Editing an antibody Fv against archaeal ribosomal protein uL24

The target is the archaeal large ribosomal subunit protein uL24.

Target sequence: MVTSSQPRKQRKYRYNAPLHIKSKFMTANLSEDLKKKYSKRSARVIVGDVVKIMRGDHAGTEGKVREVDVKREHVTVEGVSVAKADGKEEARPIHPSNLMITKLNLEDEKRVASLERK

Starting Fv, with heavy (H:) and light (L:) chains numbered sequentially and unprefixed residues belonging to the target: VH: QVQLVQSGAEVKKPGSSVKVSCKASGYTSTRDLINWVRQAPGQGLEWMGWINMRKGYTYYNPKFKGRVTITADKSTSTAYMELSSLRSEDTAVYYCARETILRGLKYWGQGTTVTVSS VL: DIVMTQSPDSLAVSLGERATINCRSSQSDDDFFSSWLLEWYQQKPGQPPKLLIYKASKRESGVPDRFSGSGSGTDFTLTISSLQAEDVAVYYCFHNDISTATFGGGTKVEIK

In silico complex, binder last:
Amino acid sequence: MVTSSQPRKQRKYRYNAPLHIKSKFMTANLSEDLKKKYSKRSARVIVGDVVKIMRGDHAGTEGKVREVDVKREHVTVEGVSVAKADGKEEARPIHPSNLMITKLNLEDEKRVASLERK
Amino acid sequence: QVQLVQSGAEVKKPGSSVKVSCKASGYTSTRDLINWVRQAPGQGLEWMGWINMRKGYTYYNPKFKGRVTITADKSTSTAYMELSSLRSEDTAVYYCARETILRGLKYWGQGTTVTVSS
Amino acid sequence: DIVMTQSPDSLAVSLGERATINCRSSQSDDDFFSSWLLEWYQQKPGQPPKLLIYKASKRESGVPDRFSGSGSGTDFTLTISSLQAEDVAVYYCFHNDISTATFGGGTKVEIK
């Protein structure tokens, strides 16, 4: 399969996109059980979701989403941090493509509406 | 409004099978789950399993694994529950119930009495 | 697997008095998550169950204000603030999880 021939244009498009387009990039796969229950393969990650990290140094770690940064396309996950040079812990930003949602925050009415959409 | 209409009462012999139908009508969403719940005379409610009407995925209460099969016909908006190898303790009222996201089992069928006697 | 334990098994309450029904889930998961999955149902003789409360505390439409749900974590309560004759029924809690949905054993409420 031939991918886009212009990676620089792809990065610029995503960076400059309106917020509703940027929020589309904040999606993560649902667990198999969630896919079966909700007939969806993925959902936009929101604060309070429980996620499993699928790749990288923290692969296998599960925790709650604490912050979502749509502009930088990163989230932070409870219990996932790195030590800084001064000894302080800093939350490690993680791209949603490296996450799988295992429990959905259902308190958010926008989340519910999204799950009901085709 | 949403209605769930179940098939009529059945009298069965031990060792046979029963198949109960549940037809959904009214306001409709293919995203909802159809749950099956039974209640033996004088006893509490017992969850049997659900089917995702859109994709046909199922989950079963392990107590019934191997004896219960839940299926769906999307073209008629009908779910089916088949219980095999019937025993006298399977005498119960069998309910279907529609689960909506965030709202629980709001819509219930009228119940189907299945009597297992020799 | 989650076990839902209701108490008491039966309850006799004078008309107009408060009825309190407890539901406890076995140790399993996050307190926050359990509240979203906790539901209460009413069943009158010869009728299907009726949803009263979802998300532990949200009253379904058409349910009288005297019914309220509370609790979090593993301990949940259904309260009928002023019992009416039509409230004579069996009440069930339900943990509505994807793969382990489970009813409590039920609590029969009667007029004293």

Every structure and binding effect described here was predicted by computation, not measured.

Round 1. The edits H:L33->R and L:K55->H reduced predicted binding, and the starting design remained the parent, the best design so far. H:L33, in CDR-H1, had rested against K37, while L:K55, in CDR-L2, had hydrogen-bonded to the L106 backbone. The variant could not be placed reliably on the target. Arginine may have been repelled by K37, and histidine may have been too short to reach L106.

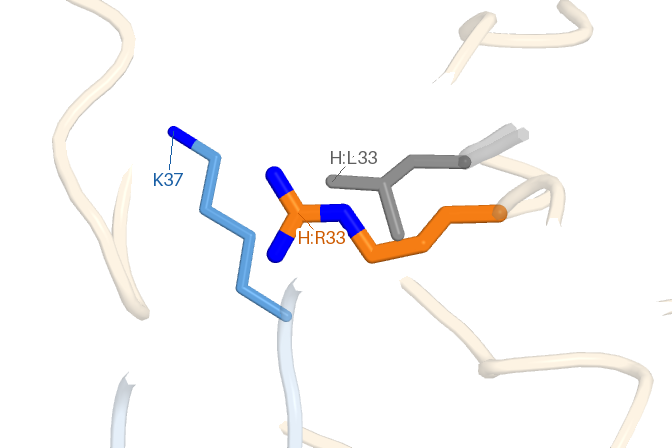
H:L33->R beside K37, with the old side chain in gray, the new one in orange and the target in blue. In every panel, a dashed line is a polar contact in that particular model; a bond that most other predictions lack is treated as absent in the text.

Round 2. H:Y59->K with L:I98->H was disfavored by the calculation. In the parent, H:Y59 of CDR-H2 lay against D33 and hydrogen-bonded to it, and L:I98 of CDR-L3 fitted against D33, L34 and K37 on the same helix. No dependable binding mode emerged after the edits. A polar ring may be a poor substitute for isoleucine beside L34, though either edit could have been responsible.

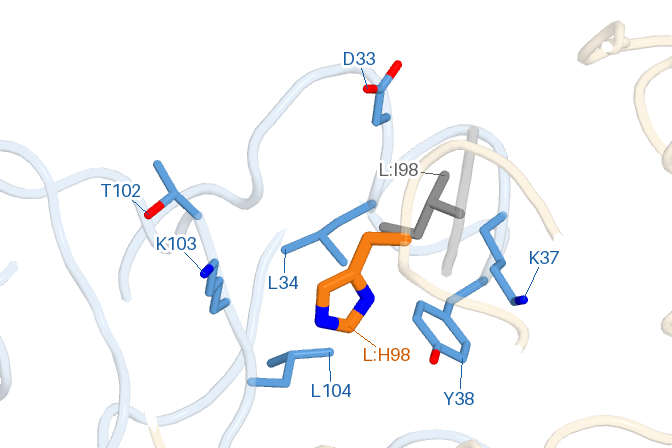
L:I98->H near D33, L34, K37 and K103.

Round 3. With H:N52->Y and L:F33->E, the modelled interaction got weaker. H:N52, in CDR-H2, had made hydrogen bonds to S39 and the backbone of K36 and K37, where the helix ends. L:F33, in CDR-L1, had leaned on K103. The variant's position was uncertain, so the explanation is only an inference: tyrosine probably could not reproduce the compact amide's bonds, and glutamate gave up a broad nonpolar surface.

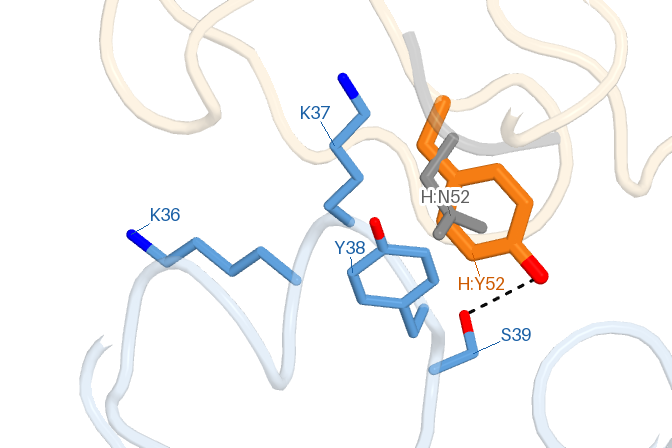
H:N52->Y beside K36, K37, Y38 and S39.

Round 4. The pair H:N52->D and H:I101->D underperformed in silico, again without a trustworthy complex. Aspartate is about the size of asparagine but cannot donate hydrogen bonds to backbone carbonyls. In CDR-H3, H:I101 had touched Y38 and L115, a largely nonpolar spot where burying a charge would be costly. Both edits were plausible liabilities.

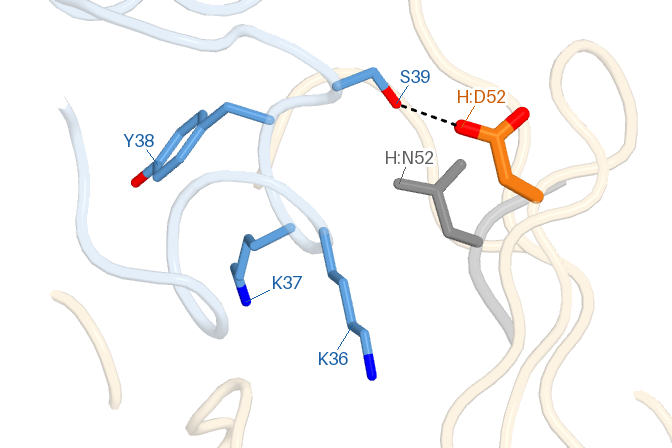
H:N52->D next to the stretch from K36 to S39.

Round 5. Predicted binding improved with H:D32->Y and H:R54->E, and this variant became the parent. H:R54, in CDR-H2, had rested on S39. The glutamate instead lay against the terminal K118 and formed a salt bridge with it, and H:R31 also gained contact with K118. Position H:32 had no lasting target contact before or after. Charge reversal near a lysine is the visible explanation, but the tyrosine may have helped indirectly by shaping CDR-H1.

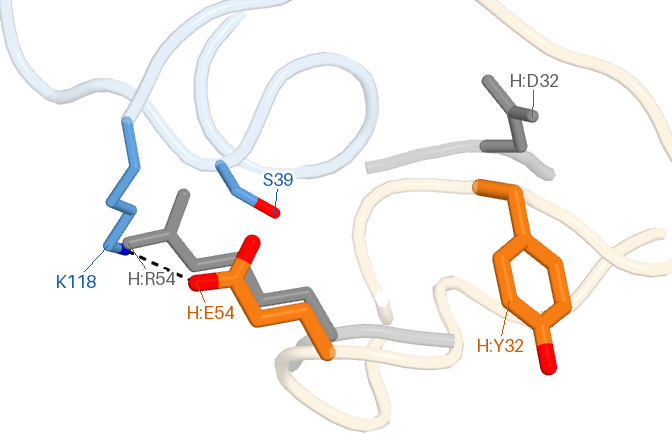
H:R54->E and H:D32->Y, with S39 and K118.

Round 6. H:Y57->Q and L:W36->N together had a negative predicted effect. The glutamine in CDR-H2 kept the tyrosine's contact with K36. The framework residue L:W36 had covered L106 and E107 in a target loop, whereas asparagine touched only L106. A new salt bridge between H:R103 and E109 was not enough to rescue the pair. Both edits removed aromatic surface without forming a hydrogen bond to the target in return, which may explain the result.

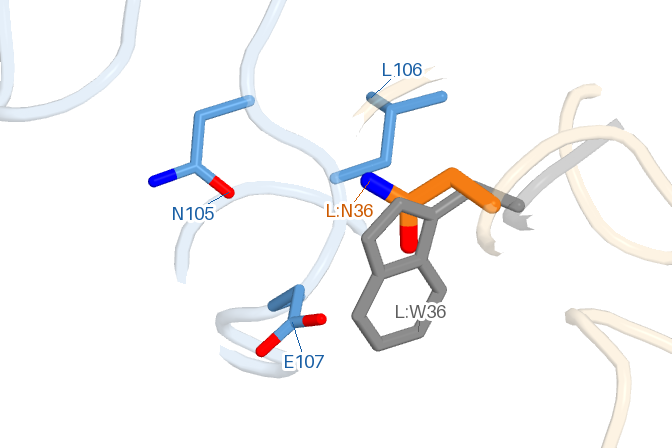
L:W36->N beside N105, L106 and E107.

Round 7. After H:K55->Q and H:L102->V, predicted binding was essentially unchanged, so the parent was kept. Glutamine sat against S39 as the CDR-H2 lysine had, and valine retained the CDR-H3 leucine's contacts with L106 and V112. Neither the charge at H:55 nor the full length of leucine at H:102 appeared necessary.

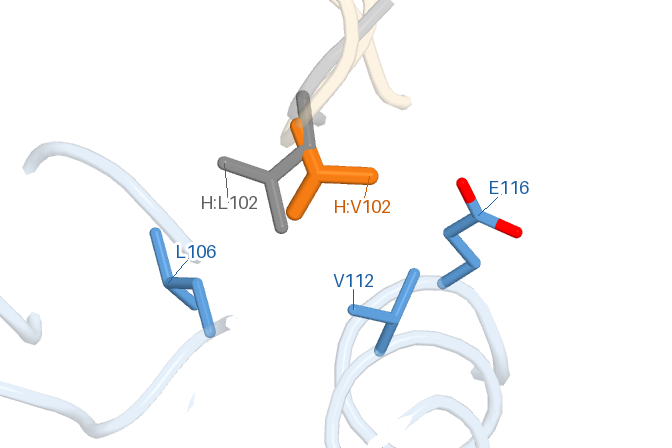
H:L102->V near L106, V112 and E116.

Round 8. The calculation showed no clear preference for H:K55->E with L:F33->W, and neither edit was carried forward. H:55 still touched S39 despite its reversed charge. Tryptophan covered V50, K103 and L104, just as phenylalanine did in this parent, suggesting that the site accepts either aromatic ring. New hydrogen bonds, from H:R31 to the S39 backbone and from the L:D97 backbone to K37, brought no net predicted gain.

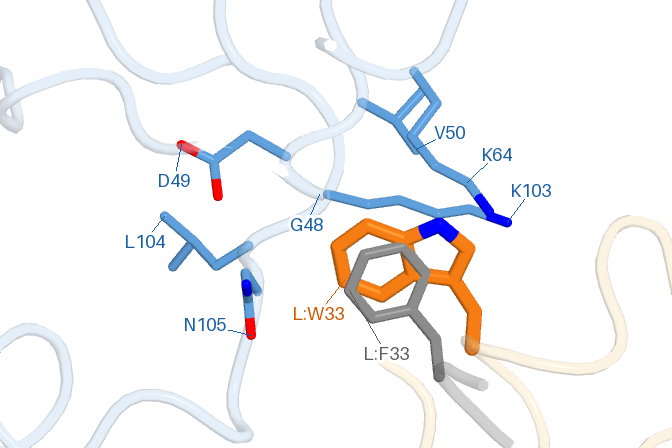
L:F33->W with nearby V50, K103 and L104.

Round 9. H:Y59->R combined with H:I101->V left the modelled interaction about as strong as the parent's, and the parent stayed. Arginine replaced the tyrosine's hydrogen bond to D33 with a salt bridge, but also put a positive charge near K36, where the ring had rested. These effects may have cancelled. Valine preserved the contacts with Y38, L115 and E116, consistent with a site that suits nonpolar side chains.

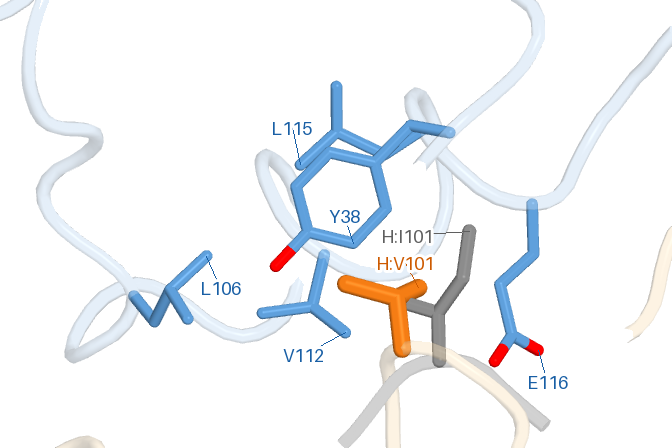
H:I101->V among Y38, V112, L115 and E116.

Round 10. L:F32->L with L:W36->Q outperformed the parent in silico and replaced it. L:F32, in CDR-L1, had made no persistent contact, while leucine settled against N105 and E107. The glutamine gave up tryptophan's contact with E107 but still touched L106 and added hydrogen bonds to the backbone of L104 and L106. H:R31 also bonded to the S39 backbone. Glutamine is one methylene longer than the asparagine of round 6, which probably let its amide reach the loop backbone, although the leucine may share the credit.

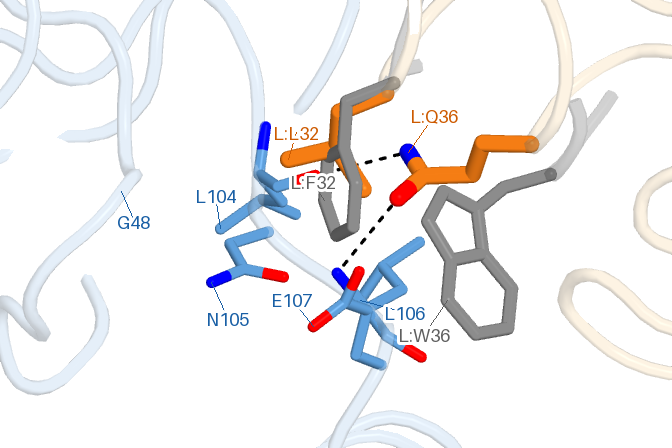
L:W36->Q and L:F32->L along the loop from L104 to E107.

Round 11. The edits H:L33->N and H:L102->G were favored by the calculation, giving a new parent. Where leucine had simply rested on K37, asparagine hydrogen-bonded to its backbone. Glycine abandoned the contacts with Y38 and V112 and only grazed L106. Nearby, H:R31 gained a bond to S39 but lost those to the L115 and E116 backbone, H:E54 came against S39, and H:N52 lost its bond to K36. The new asparagine bond or a more adaptable CDR-H3 may have helped, but with so much lost, the contacts do not fully explain the gain.

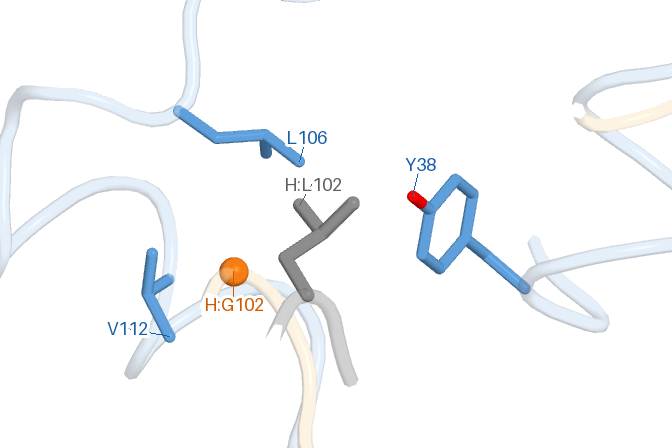
H:L102->G near Y38, L106 and V112.

Round 12. Predicted binding was reduced by L:K55->N and L:I98->E. The lysine had lain along L106 and E107 and bonded to the L106 backbone, whereas the shorter asparagine merely brushed E107. Glutamate kept isoleucine's contact with L34 but lost D33 and K37. It formed a salt bridge with K103, as did L:D97, while L:D29 lost its own and H:R31 lost its packing against R117. The new charge pairs apparently did not make up for the poorer fit.

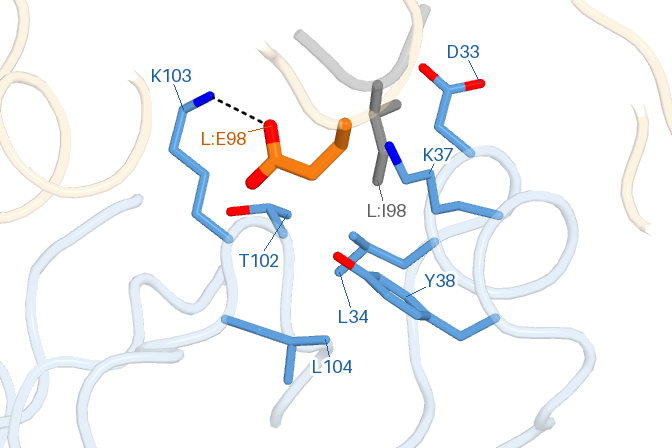
L:I98->E with D33, L34, K37 and K103.

Round 13. H:I101->Y and H:G102->A had a roughly neutral predicted effect and were not retained. Tyrosine kept the contacts with Y38, L115 and E116 but not V112, while alanine touched both L106 and V112. H:R31 recovered its bonds to the L115 and E116 backbone, H:R103 formed a salt bridge with E116, and L:F33 lost contact with N105. The patch seemed to accommodate different arrangements of CDR-H3 about equally well.

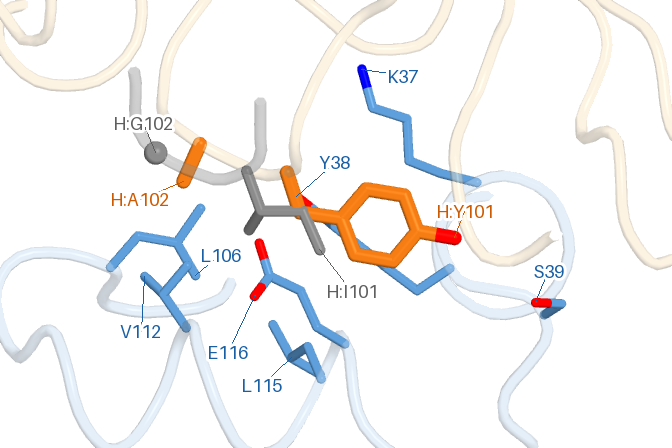
H:I101->Y and H:G102->A beside Y38, L106, V112, L115 and E116.

Round 14. The modelled interaction weakened with H:R31->S and H:N33->P. The CDR-H1 arginine had hydrogen-bonded to S39 and the backbone of Y38, S39 and R117, and lain against E116 and R117, though close to the like charge of K118. Serine only skimmed K37 and E116. Proline touched K37 but, having no donor, lost the backbone bond. H:N52 regained its bond to K36, while the H:E54 contact with S39 and the L:D29 salt bridge disappeared. Either edit could account for the decline.

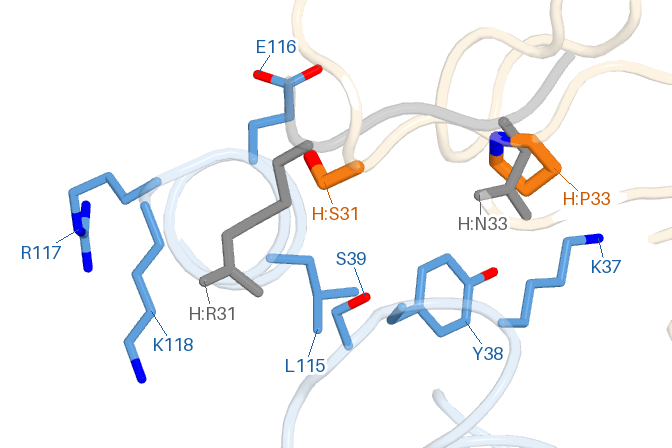
H:R31->S and H:N33->P near K37, Y38, S39, E116 and R117.

Round 15. For H:W50->R with L:F33->L, the predicted effect was negative. H:W50, in CDR-H2, had rested against K36 and K37, and arginine replaced that packing with a like charge near K37. Leucine still reached V50 and K103 but not L104 or N105. H:Y59 gained contact with K36, and H:R31 lost a bond to S39. Repulsion and reduced aromatic coverage were both likely contributors.

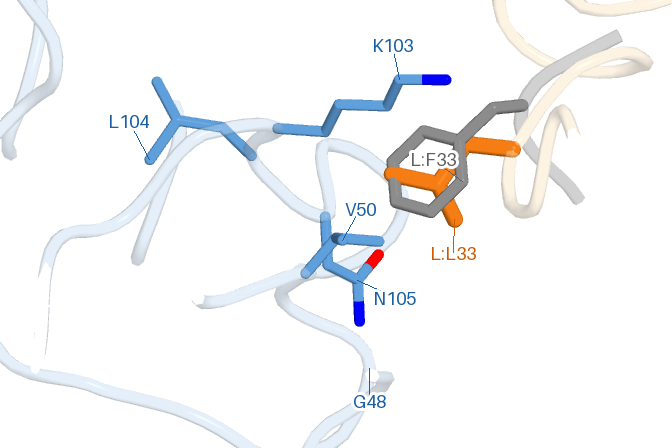
L:F33->L beside V50, K103, L104 and N105.

Round 16. H:R31->S paired with H:K55->N performed about as well as the parent in silico, and the parent was kept. Serine made no lasting contact, so the arginine's whole network was lost. Asparagine, where lysine had only touched S39, hydrogen-bonded to S39 and the K36 backbone, and H:N52 also bonded to K36. These bonds may have compensated. Alternatively, H:R31 mattered less than its contacts suggested, and the proline was the main problem in round 14.

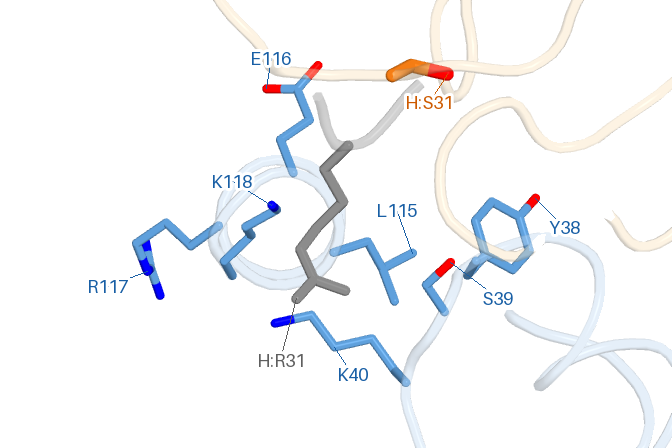
H:R31->S with Y38, S39, E116, R117 and K118.

The best design overall came from round 11 and carried H:D32->Y, H:L33->N, H:R54->E, H:L102->G, L:F32->L and L:W36->Q. Its predicted binding was far better than that of the starting design, and its interface was modelled with confidence.

Final sequence: VH: QVQLVQSGAEVKKPGSSVKVSCKASGYTSTRYNINWVRQAPGQGLEWMGWINMEKGYTYYNPKFKGRVTITADKSTSTAYMELSSLRSEDTAVYYCARETIGRGLKYWGQGTTVTVSS VL: DIVMTQSPDSLAVSLGERATINCRSSQSDDDLFSSQLLEWYQQKPGQPPKLLIYKASKRESGVPDRFSGSGSGTDFTLTISSLQAEDVAVYYCFHNDISTATFGGGTKVEIK

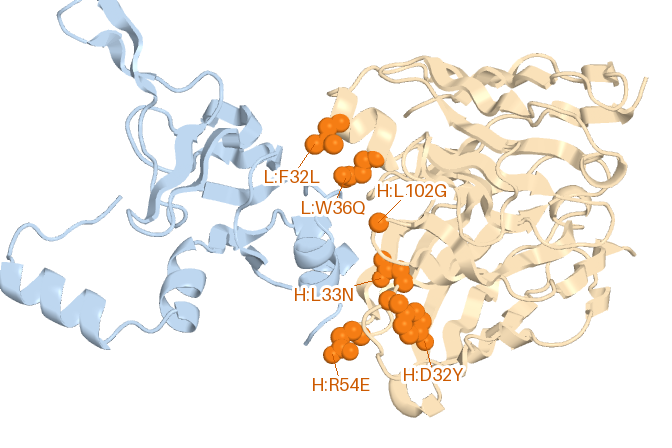
The final complex, with the target in pale blue, the binder in pale orange and the side chains changed from the start as orange spheres.

On this target, the predictions favor polar side chains that reach exposed backbone: asparagine at H:33 and H:52 for the helix end around K37, and glutamine at L:36 and lysine at L:55 for the loop around L106. H:R31 bonds widely around S39 and R117, but appeared dispensable alongside asparagine at H:55. Because edits came in pairs, all such preferences are inferred.

Around these bonds, the predictions favor aromatic rings at H:50, H:57 and H:59 along the D33 to K37 helix, and at L:33 over V50 and K103. They also favor isoleucine at L:98, leucine at L:32 and a largely nonpolar residue at H:101, while H:102 can be small. Acidic residues complement the target's lysines, with H:E99 pairing with K37, L:D29 with K103 and L:D30 with K64. Glutamate was favored at H:54, though its K118 salt bridge was absent from the final model.

The changes to avoid, according to the calculation, are arginine next to K37 at H:33 or H:50, proline at H:33, replacing the amide at H:52, acids at the nonpolar sites H:101, L:33 and L:98, and side chains too short to reach the L106 backbone from L:36 or L:55.